Nanobody variants against a DUF1905 domain-containing protein

The site on this target, a DUF1905 domain-containing protein from the Parcubacteria group, posed a mixed chemical problem. Its strands carried aromatic side chains, while the neighbouring loops and helices held small polar residues and lysines. A binder had to cover nonpolar surface while accommodating polar groups that would otherwise sit in water.

Target sequence: MKVKNLSFKAKVWLWPGESASWHFTSVPKEESVKLREKYKGLHRGWNSIKVQAKVGKTVWETSIFFDSKSAQYMLPLKASVRKAEGIFHGDPIQVKLKIL

Starting nanobody: EVQLVESGGGLVQPGGSLTLSCAASGFTVRGSMWAWYRQAPGKKRELVAGIYTDGDGQYMDSVKGRFTISRDNAKNSVYLQMNSLRAEDTAVYYCAALYFGDIIRSYWGQGTLVTVSS

Predicted complex (target, then binder):
């Protein structure tokens, strides 16, 4: 299956709010729509795509999740990655994704 | 319908241990992100521990080394092992799940009280 690589810059945002919240960044809408169309038939129950993500020097495997309200895939930014790369809410970050 | 049922709270002395459990129904624990939150009287609710879809955990600083979040996919359950409990850990603890579908949402249980007192 052909591998798709994406590179984009996006801000870190919190859900559901500023305190005691999860951290995400979003794949830009245009790229998200293209990914959604390409992988529409492969999703099962979770609207997710498995990826290898890279931010700074940290590489990890995770999933991105499609949110139909925003029409964007969202990448969770787990605490170990944020600590390693010094990432906080509101920061712009450069993300590379390799679709697995 | 999604339901979360917490259990395992109670009264415990400082230095003691408790295991909190969260049984989920209506969807599978494996594909979701889960957390334990707590809220003490007069304080804001705070994230205690979270577990990501790959099983990696995160913890607030004051509980690192004492608390462990885990999940059991066969039992569709999430746990919080609390060791070396302190008076400051007294709070209502809530299990929460992030459900990914057409919209992100969080499902919460009703909470279980943990009291750490001599």
């Amino acid at each position: 299956m052909k591998v798709k690589n994406l590179s984009f810059k996006a801000k870190v945002w919190l859900w559901p709010g500023e305190s005691a919240s999860w951290h995400f960044t979003s794949v830009p809408k245009e790229e998200s729509v293209k990914l959604r169309e390409k992988y529409k038939g492969l999703h099962r129950g979770w609207n997710s795509i498995k990826v290898q993500a890279k931010v700074g020097k940290t590489v990890w495997e995770t999933s991105i999740f499609f949110d139909s309200k925003s029409a964007q895939y969202m990448l969770p930014l787990k605490a170990s990655v944020r600590k390693a790369e010094g990432i906080f809410h509101g920061d712009p970050i450069q993300v590379k994704l390799k679709i697995l | 319908e999604v339901q979360l049922v917490e259990s395992g709270g109670g009264l415990v002395q400082p230095g003691g241990s408790l295991t909190l459990s969260c049984a989920a129904s209506g969807f599978t624990v494996r594909g979701s992100m889960w957390a334990w939150y707590r809220q003490a009287p007069g304080k804001k609710r705070e994230l205690v521990a979270g577990i990501y879809t790959d099983g990696d955990g995160q913890y607030m600083d004051s509980v690192k080394g004492r608390f462990t979040i885990s999940r059991d996919n066969a039992k569709n359950s999430v746990y919080l092992q609390m060791n070396s409990l302190r008076a400051e850990d007294t709070a209502v603890y809530y299990c929460a799940a992030l459900y990914f579908g057409d919209i992100i949402r969080s499902y919460w249980g009703q909470g279980t009280l943990v009291t750490v007192s001599s």

All structures and binding effects described here were inferred by computation, and none was observed in an experiment. Residues are numbered sequentially along each chain, not by an antibody scheme.

Round 1. Against the target, the D54G variant was predicted to perform far worse than the starting design, the initial running best. Binder Asp54 in CDR2 had formed a salt bridge with target Lys78. Glycine removed the carboxylate, and the variant could not be placed reliably on the target, suggesting that the charge pair helped anchor it.

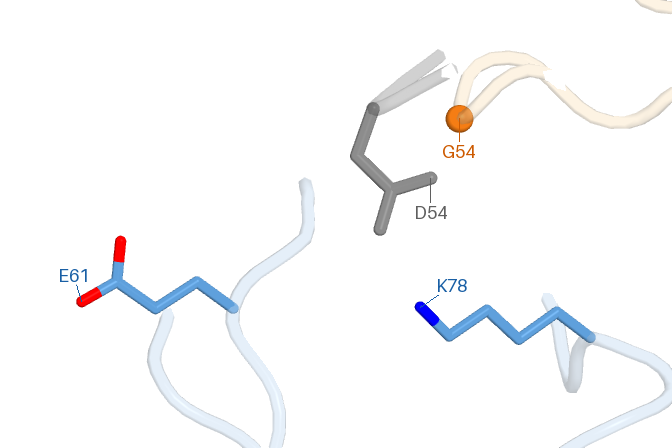
D54G near target Glu61 and Lys78, with the old side chain in gray, the new one in orange and target residues in blue. Dashes in these pictures mark polar contacts in a single prediction; the text goes by what most predictions agree on, which may be fewer bonds.

Round 2. Engineered into the running best, D56K greatly loosened predicted binding. Binder Asp56, also in CDR2, had rested against target Lys78 and hydrogen-bonded to target Ser80. No dependable complex emerged with lysine, plausibly because the edit set one positive charge beside another.

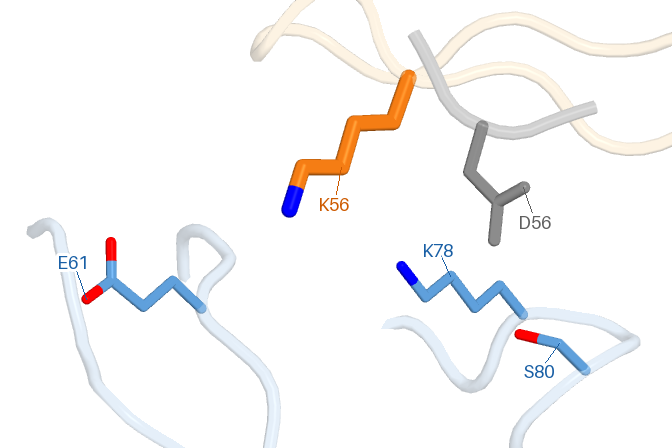
D56K near target Glu61, Lys78 and Ser80.

Round 3. Following D102H, the target was expected to be bound about as well as by the running best, which stayed unchanged. Binder Asp102 in CDR3 had hydrogen-bonded through its backbone to target Ser68. Histidine lost the backbone-to-backbone pairing but kept a main-chain bond to that serine, so the acidic side chain seemed dispensable.

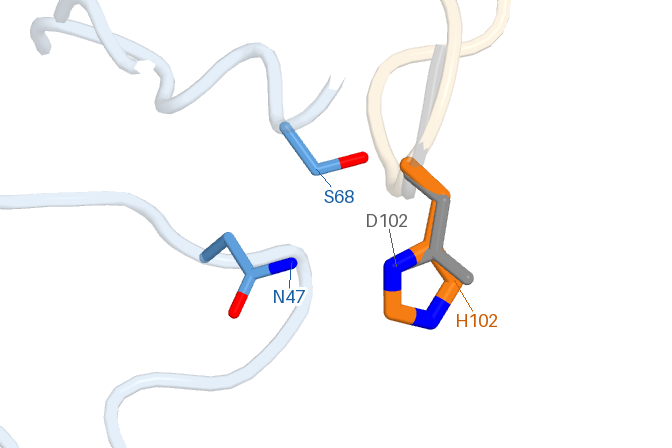
D102H near target Asn47 and Ser68.

Round 4. The Y107V variant's modelled binding far outperformed the running best, and the edit was carried forward. Neither residue at this CDR3 position made lasting contact with the target, but the nanobody shifted. Its framework Tyr37 gained packing with target Ser19 and a hydrogen bond to target Ser21, and its Ile104 reached target Asp67. Binder Phe27, Leu47 and Tyr52 left target Trp46, Ala20 and Pro76, respectively. The benefit was presumably indirect, perhaps through the way CDR3 sat.

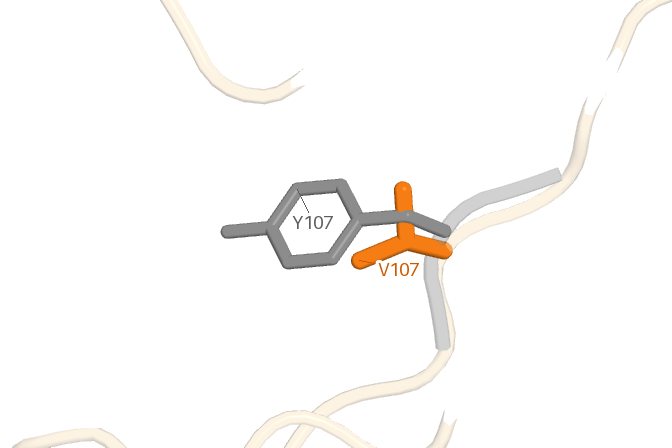
Y107V, with no target residue close enough to be drawn.

Round 5. Against the target, D54G on the Val107 background was predicted to perform far worse than the running best. The salt bridge from binder Asp54 to target Lys78 was again removed, and again no trustworthy binding geometry resulted. The shifted interface apparently still depended on it.

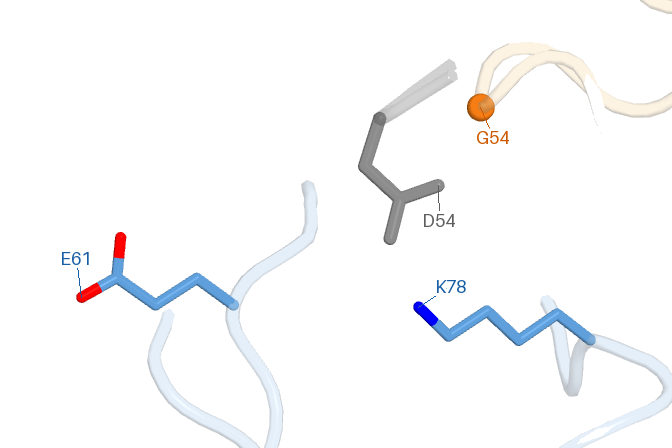
D54G near target Glu61 and Lys78.

Round 6. Engineered into the running best, I51T+D102E sharply weakened computed binding. Binder position 51 in CDR2 only grazed target Trp22, before and after. Binder Glu102 lost the backbone hydrogen bonds to target Ser68, while binder Tyr52 rearranged and binder Ser106 lost its bond to target Trp15. Disturbed loop geometry was a possible cause, but the effects of the edits could not be separated.

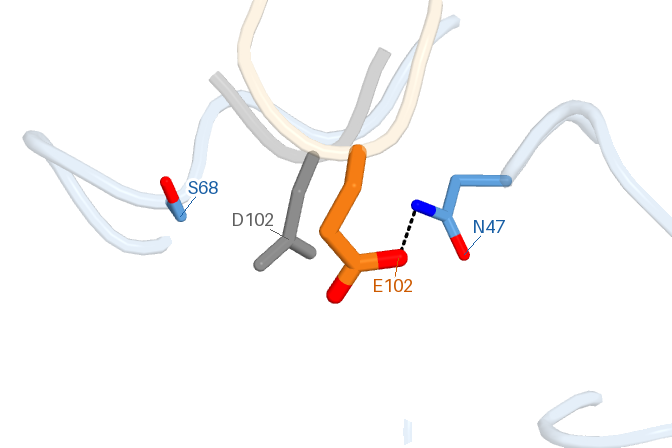
D102E near target Asn47 and Ser68.

Round 7. Following D54Y, the target was expected to be bound far worse than by the running best. A bulky neutral ring replaced the binder carboxylate that had paired with target Lys78, and the variant's placement became uncertain. Added bulk seemed to be no substitute for charge.

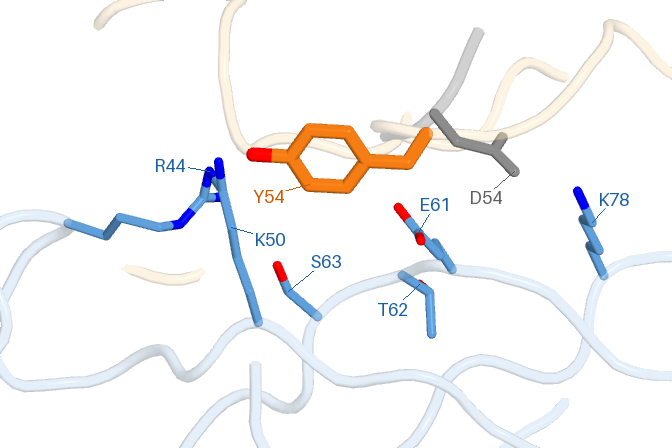
D54Y laid onto the earlier design's pose, near target residues including Glu61, Thr62 and Lys78.

Round 8. The I104L variant's predicted binding underperformed the running best. Binder Ile104 in CDR3 had lain against target Trp15, Asp67 and Met74, and leucine exchanged the Asp67 contact for target Trp13 and Phe24. Among other rearrangements, binder Ala35 left target Trp22, and binder Tyr37 left target Ser19 and Ser21. Since the two side chains are isomers, shape probably mattered more than hydrophobicity.

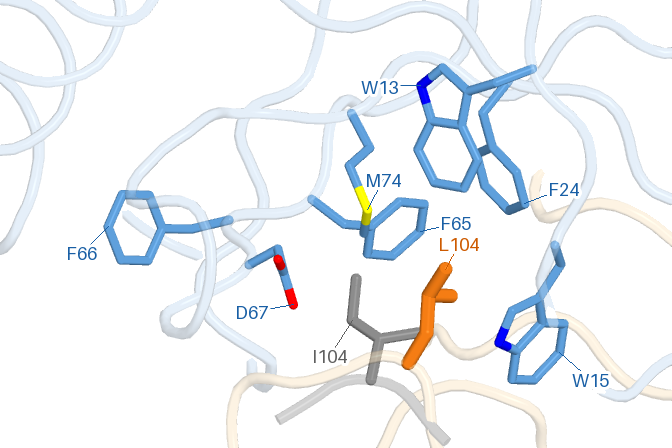
I104L near target residues including Trp13, Trp15, Phe24, Asp67 and Met74.

Round 9. Against the target, the Q58E variant was computed to perform worse than the running best. Binder Gln58 in CDR2 had touched target Ala79, and glutamate kept that contact while adding a hydrogen bond to the alanine's backbone. However, binder Tyr52 lost its own bond to that backbone, and binder Tyr37 lost target Ser19 and Ser21. The new bond apparently did not repay these losses.

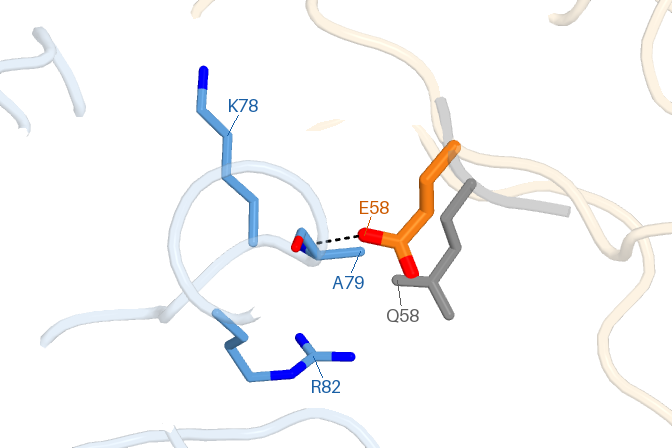
Q58E near target Lys78, Ala79 and Arg82.

Round 10. Engineered into the running best, A35R+L98F greatly loosened modelled binding. Binder Arg35 in CDR1 kept alanine's contact with target Trp22 and added a hydrogen bond to the backbone of target Ala20. Binder Phe98 in CDR3 met target Trp15, Trp22 and Phe24, as leucine had. Yet binder Phe100 came off target Phe24, and binder Tyr37 lost its serine contacts. The larger residues may have crowded the interface, though neither could be blamed individually.

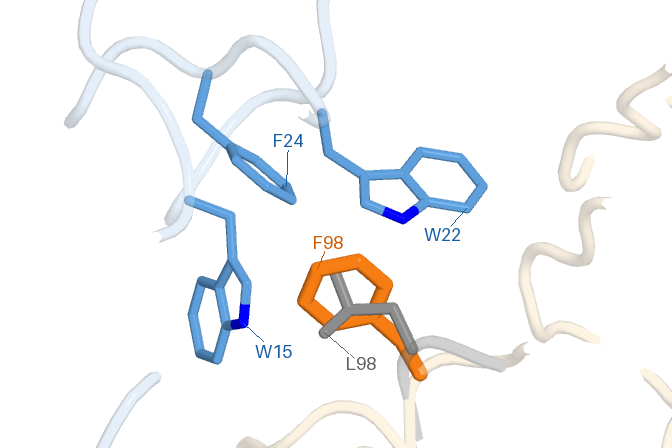
L98F near target Trp15, Trp22 and Phe24.

Round 11. Following D56S, the target was predicted to be bound far worse than by the running best. On this background, binder Asp56 had packed and formed a salt bridge with target Lys78, besides hydrogen-bonding to target Ser80. Serine merely brushed the lysine. Together with round 2, this suggested that the position needed a negative charge, and that polarity alone was insufficient.

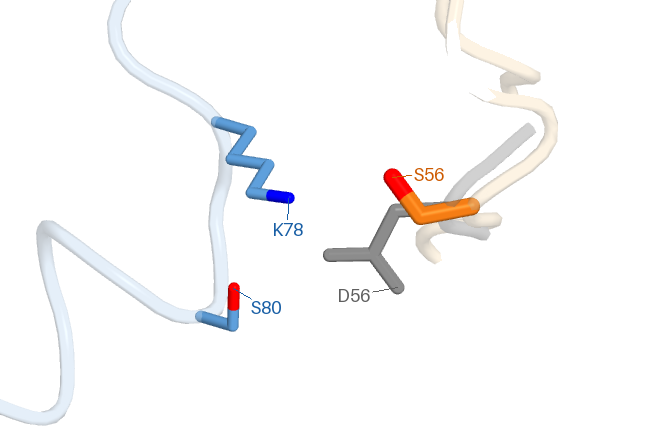
D56S near target Lys78 and Ser80.

Round 12. The L98W+G101E variant's computed binding fell far below that of the running best. Binder Leu98 had nestled among target Trp15, Trp22 and Phe24, and the backbone of binder Gly101 had bonded to target Asn47. The variant gave no reliable complex to inspect. Tryptophan may have been too large, or CDR3 may have needed glycine's flexibility.

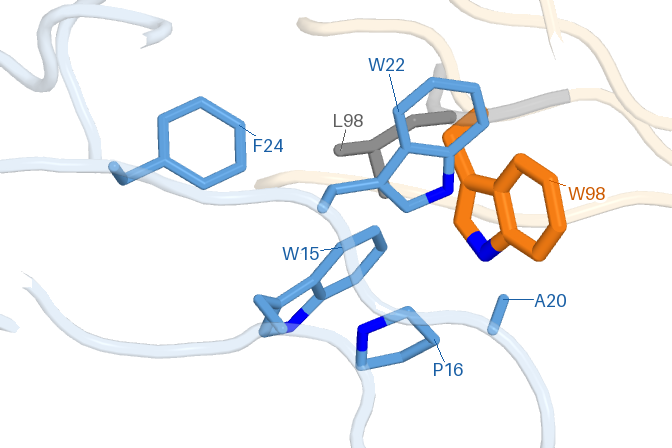
L98W near target residues including Trp15, Trp22 and Phe24.

Round 13. Against the target, the W34L variant was predicted to perform better than the running best, and it took over that role. Both side chains at this CDR1 position only skimmed target Trp22, so the contacts did not explain the gain.

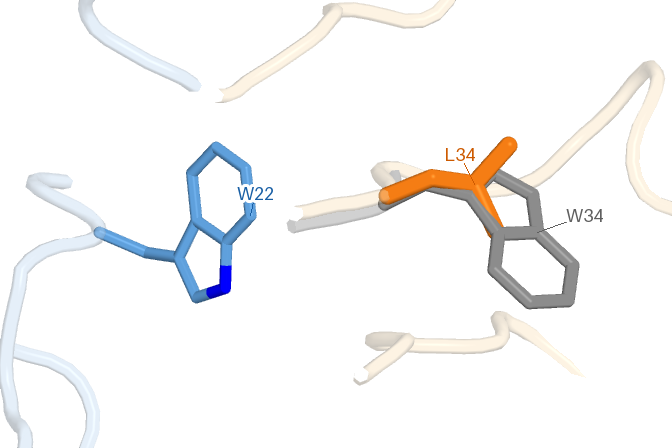
W34L near target Trp22.

Round 14. Engineered into the running best, D102S roughly preserved predicted binding and was not kept. Binder Asp102 by then made only glancing contact with target Asn47 and Ser68, and serine restored a backbone hydrogen bond to the latter. As with histidine, losing the charge appeared to cost little.

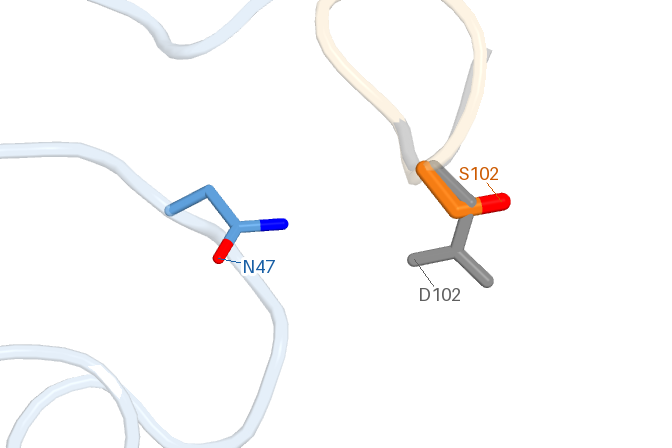
D102S near target Asn47.

Round 15. Following D54T, the target was expected to be bound far worse than by the running best. Binder Thr54 lost the salt bridge to target Lys78 and scarcely reached target Glu61 and Thr62. Binder Asp56 also stopped packing against the lysine. Glycine, tyrosine and threonine differed widely in size but all lacked a charge, which pointed to the carboxylate as the important feature.

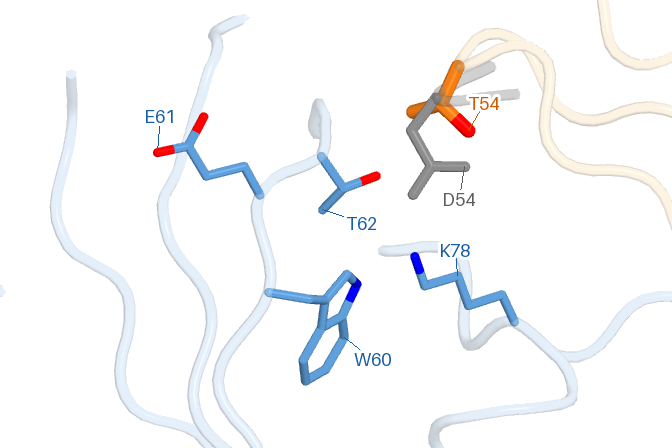
D54T near target Trp60, Glu61, Thr62 and Lys78.

Round 16. The G50R+L98V variant's modelled binding outperformed the running best, and both edits were carried forward. Binder Gly50 in CDR2 had hardly met target Trp22, whereas arginine lay against it and hydrogen-bonded to the backbone of target Ser21. Binder Val98 retained target Trp15 and Trp22 but gave up Phe24, and binder Tyr37 moved from the target serines to Ala20. Arginine's long chain and polar tip seemed suited to a ring beside exposed backbone, although this round alone could not assign credit.

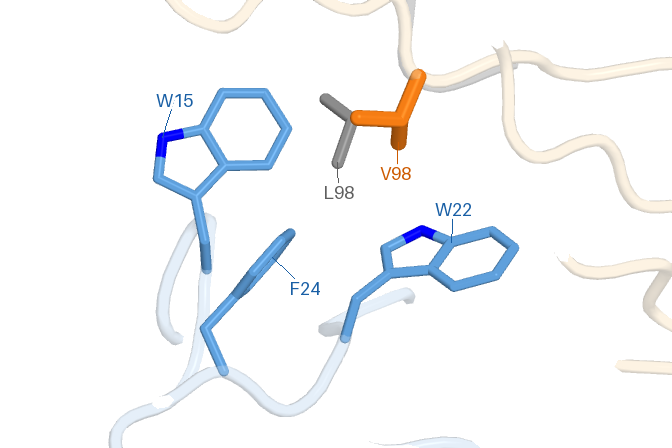
L98V near target Trp15, Trp22 and Phe24.

Round 17. Against the target, the T53K+I103Q variant was predicted to perform far worse than the running best. In the binder's CDR2, Lys53 traded threonine's packing with target Phe65 for a hydrogen bond to target Ser63, and neighbouring Asp54 lost its packing with target Lys78. Binder Gln103 in CDR3 stayed against target Lys69, as isoleucine had. Lost nonpolar contact or a positive charge beside the aspartates could have contributed, but neither edit was tried alone.

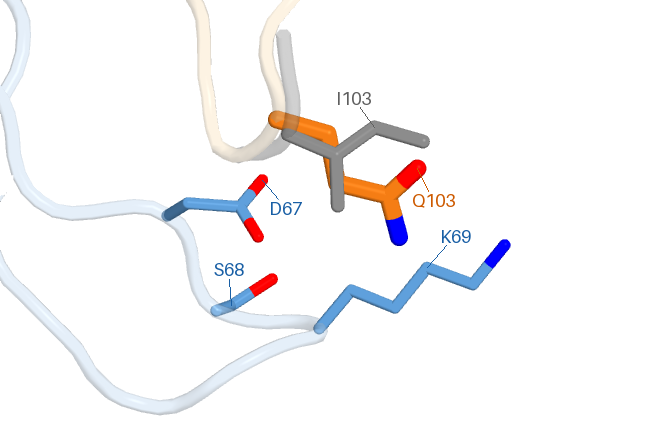
I103Q near target Asp67, Ser68 and Lys69.

Round 18. Engineered into the running best, the R50G reversion loosened computed binding. Binder position 50 lost its hydrogen bond to target Ser21 and nearly all contact with target Trp22, while binder Tyr37 and Trp108 left target Ala20. Because binder Val98 remained, this comparison isolated a contribution from Arg50, which was retained.

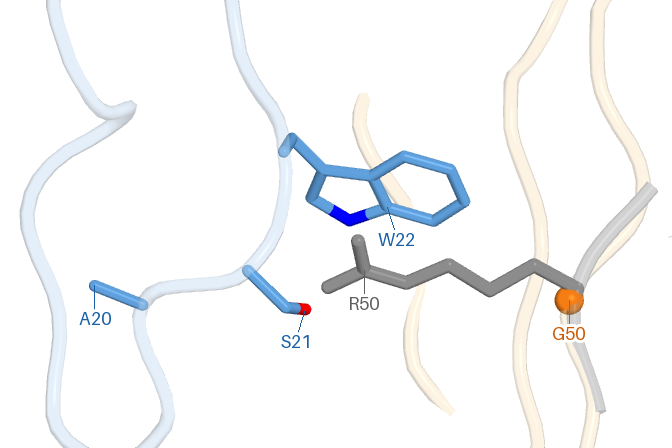
R50G near target Ala20, Ser21 and Trp22.

Round 19. Following L34Y, the target was expected to be bound worse than by the running best. Binder position 34 stayed at the fringe of target Trp22. Binder Arg50 gained a bond to the backbone of target Ala20, but binder Tyr52, Ser106 and Trp108 lost contacts with target Ala79, Trp15 and Ala20, respectively. Leucine had outranked both aromatic residues here, perhaps through packing within the nanobody itself.

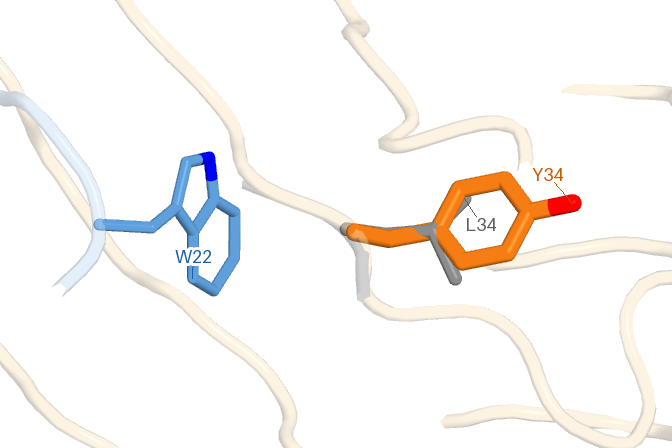
L34Y near target Trp22.

The best design overall was that of round 16, which carried W34L+G50R+L98V+Y107V. It was predicted to bind far better than the start, and its interface was modelled with confidence.

Final nanobody: EVQLVESGGGLVQPGGSLTLSCAASGFTVRGSMLAWYRQAPGKKRELVARIYTDGDGQYMDSVKGRFTISRDNAKNSVYLQMNSLRAEDTAVYYCAAVYFGDIIRSVWGQGTLVTVSS

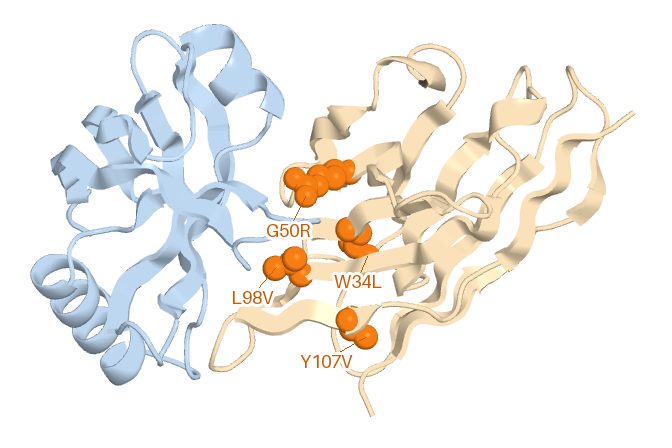
The whole final complex, with the target in pale blue, the binder in pale orange and side chains that differ from the start as orange spheres.

For this target, the predictions favored an acidic CDR2 beside closely fitted nonpolar packing. The clearest preference was for aspartate at binder positions 54 and 56, both paired with target Lys78. Binder Met33, Ala35, Tyr52, Thr53, Val98, Phe100 and Ile104 covered the target's aromatic patch of Trp15, Trp22, Phe24 and Phe65, with isoleucine preferred over leucine at 104. Binder Arg50 added both packing and a hydrogen bond to the target backbone. Binder positions 101 and 102 bonded through their own backbone, and 102 tolerated histidine or serine. Away from the main contacts, binder Leu34 and Val107 were favored over the aromatic residues tried there.

The predictions argued against removing either CDR2 aspartate, and also against adding another acid at binder position 58. Large residues at binder positions 35 and 98, threonine at 51, lysine at 53, glutamate at 101 or 102 and glutamine at 103 warranted caution, although each was seen only as part of a paired edit.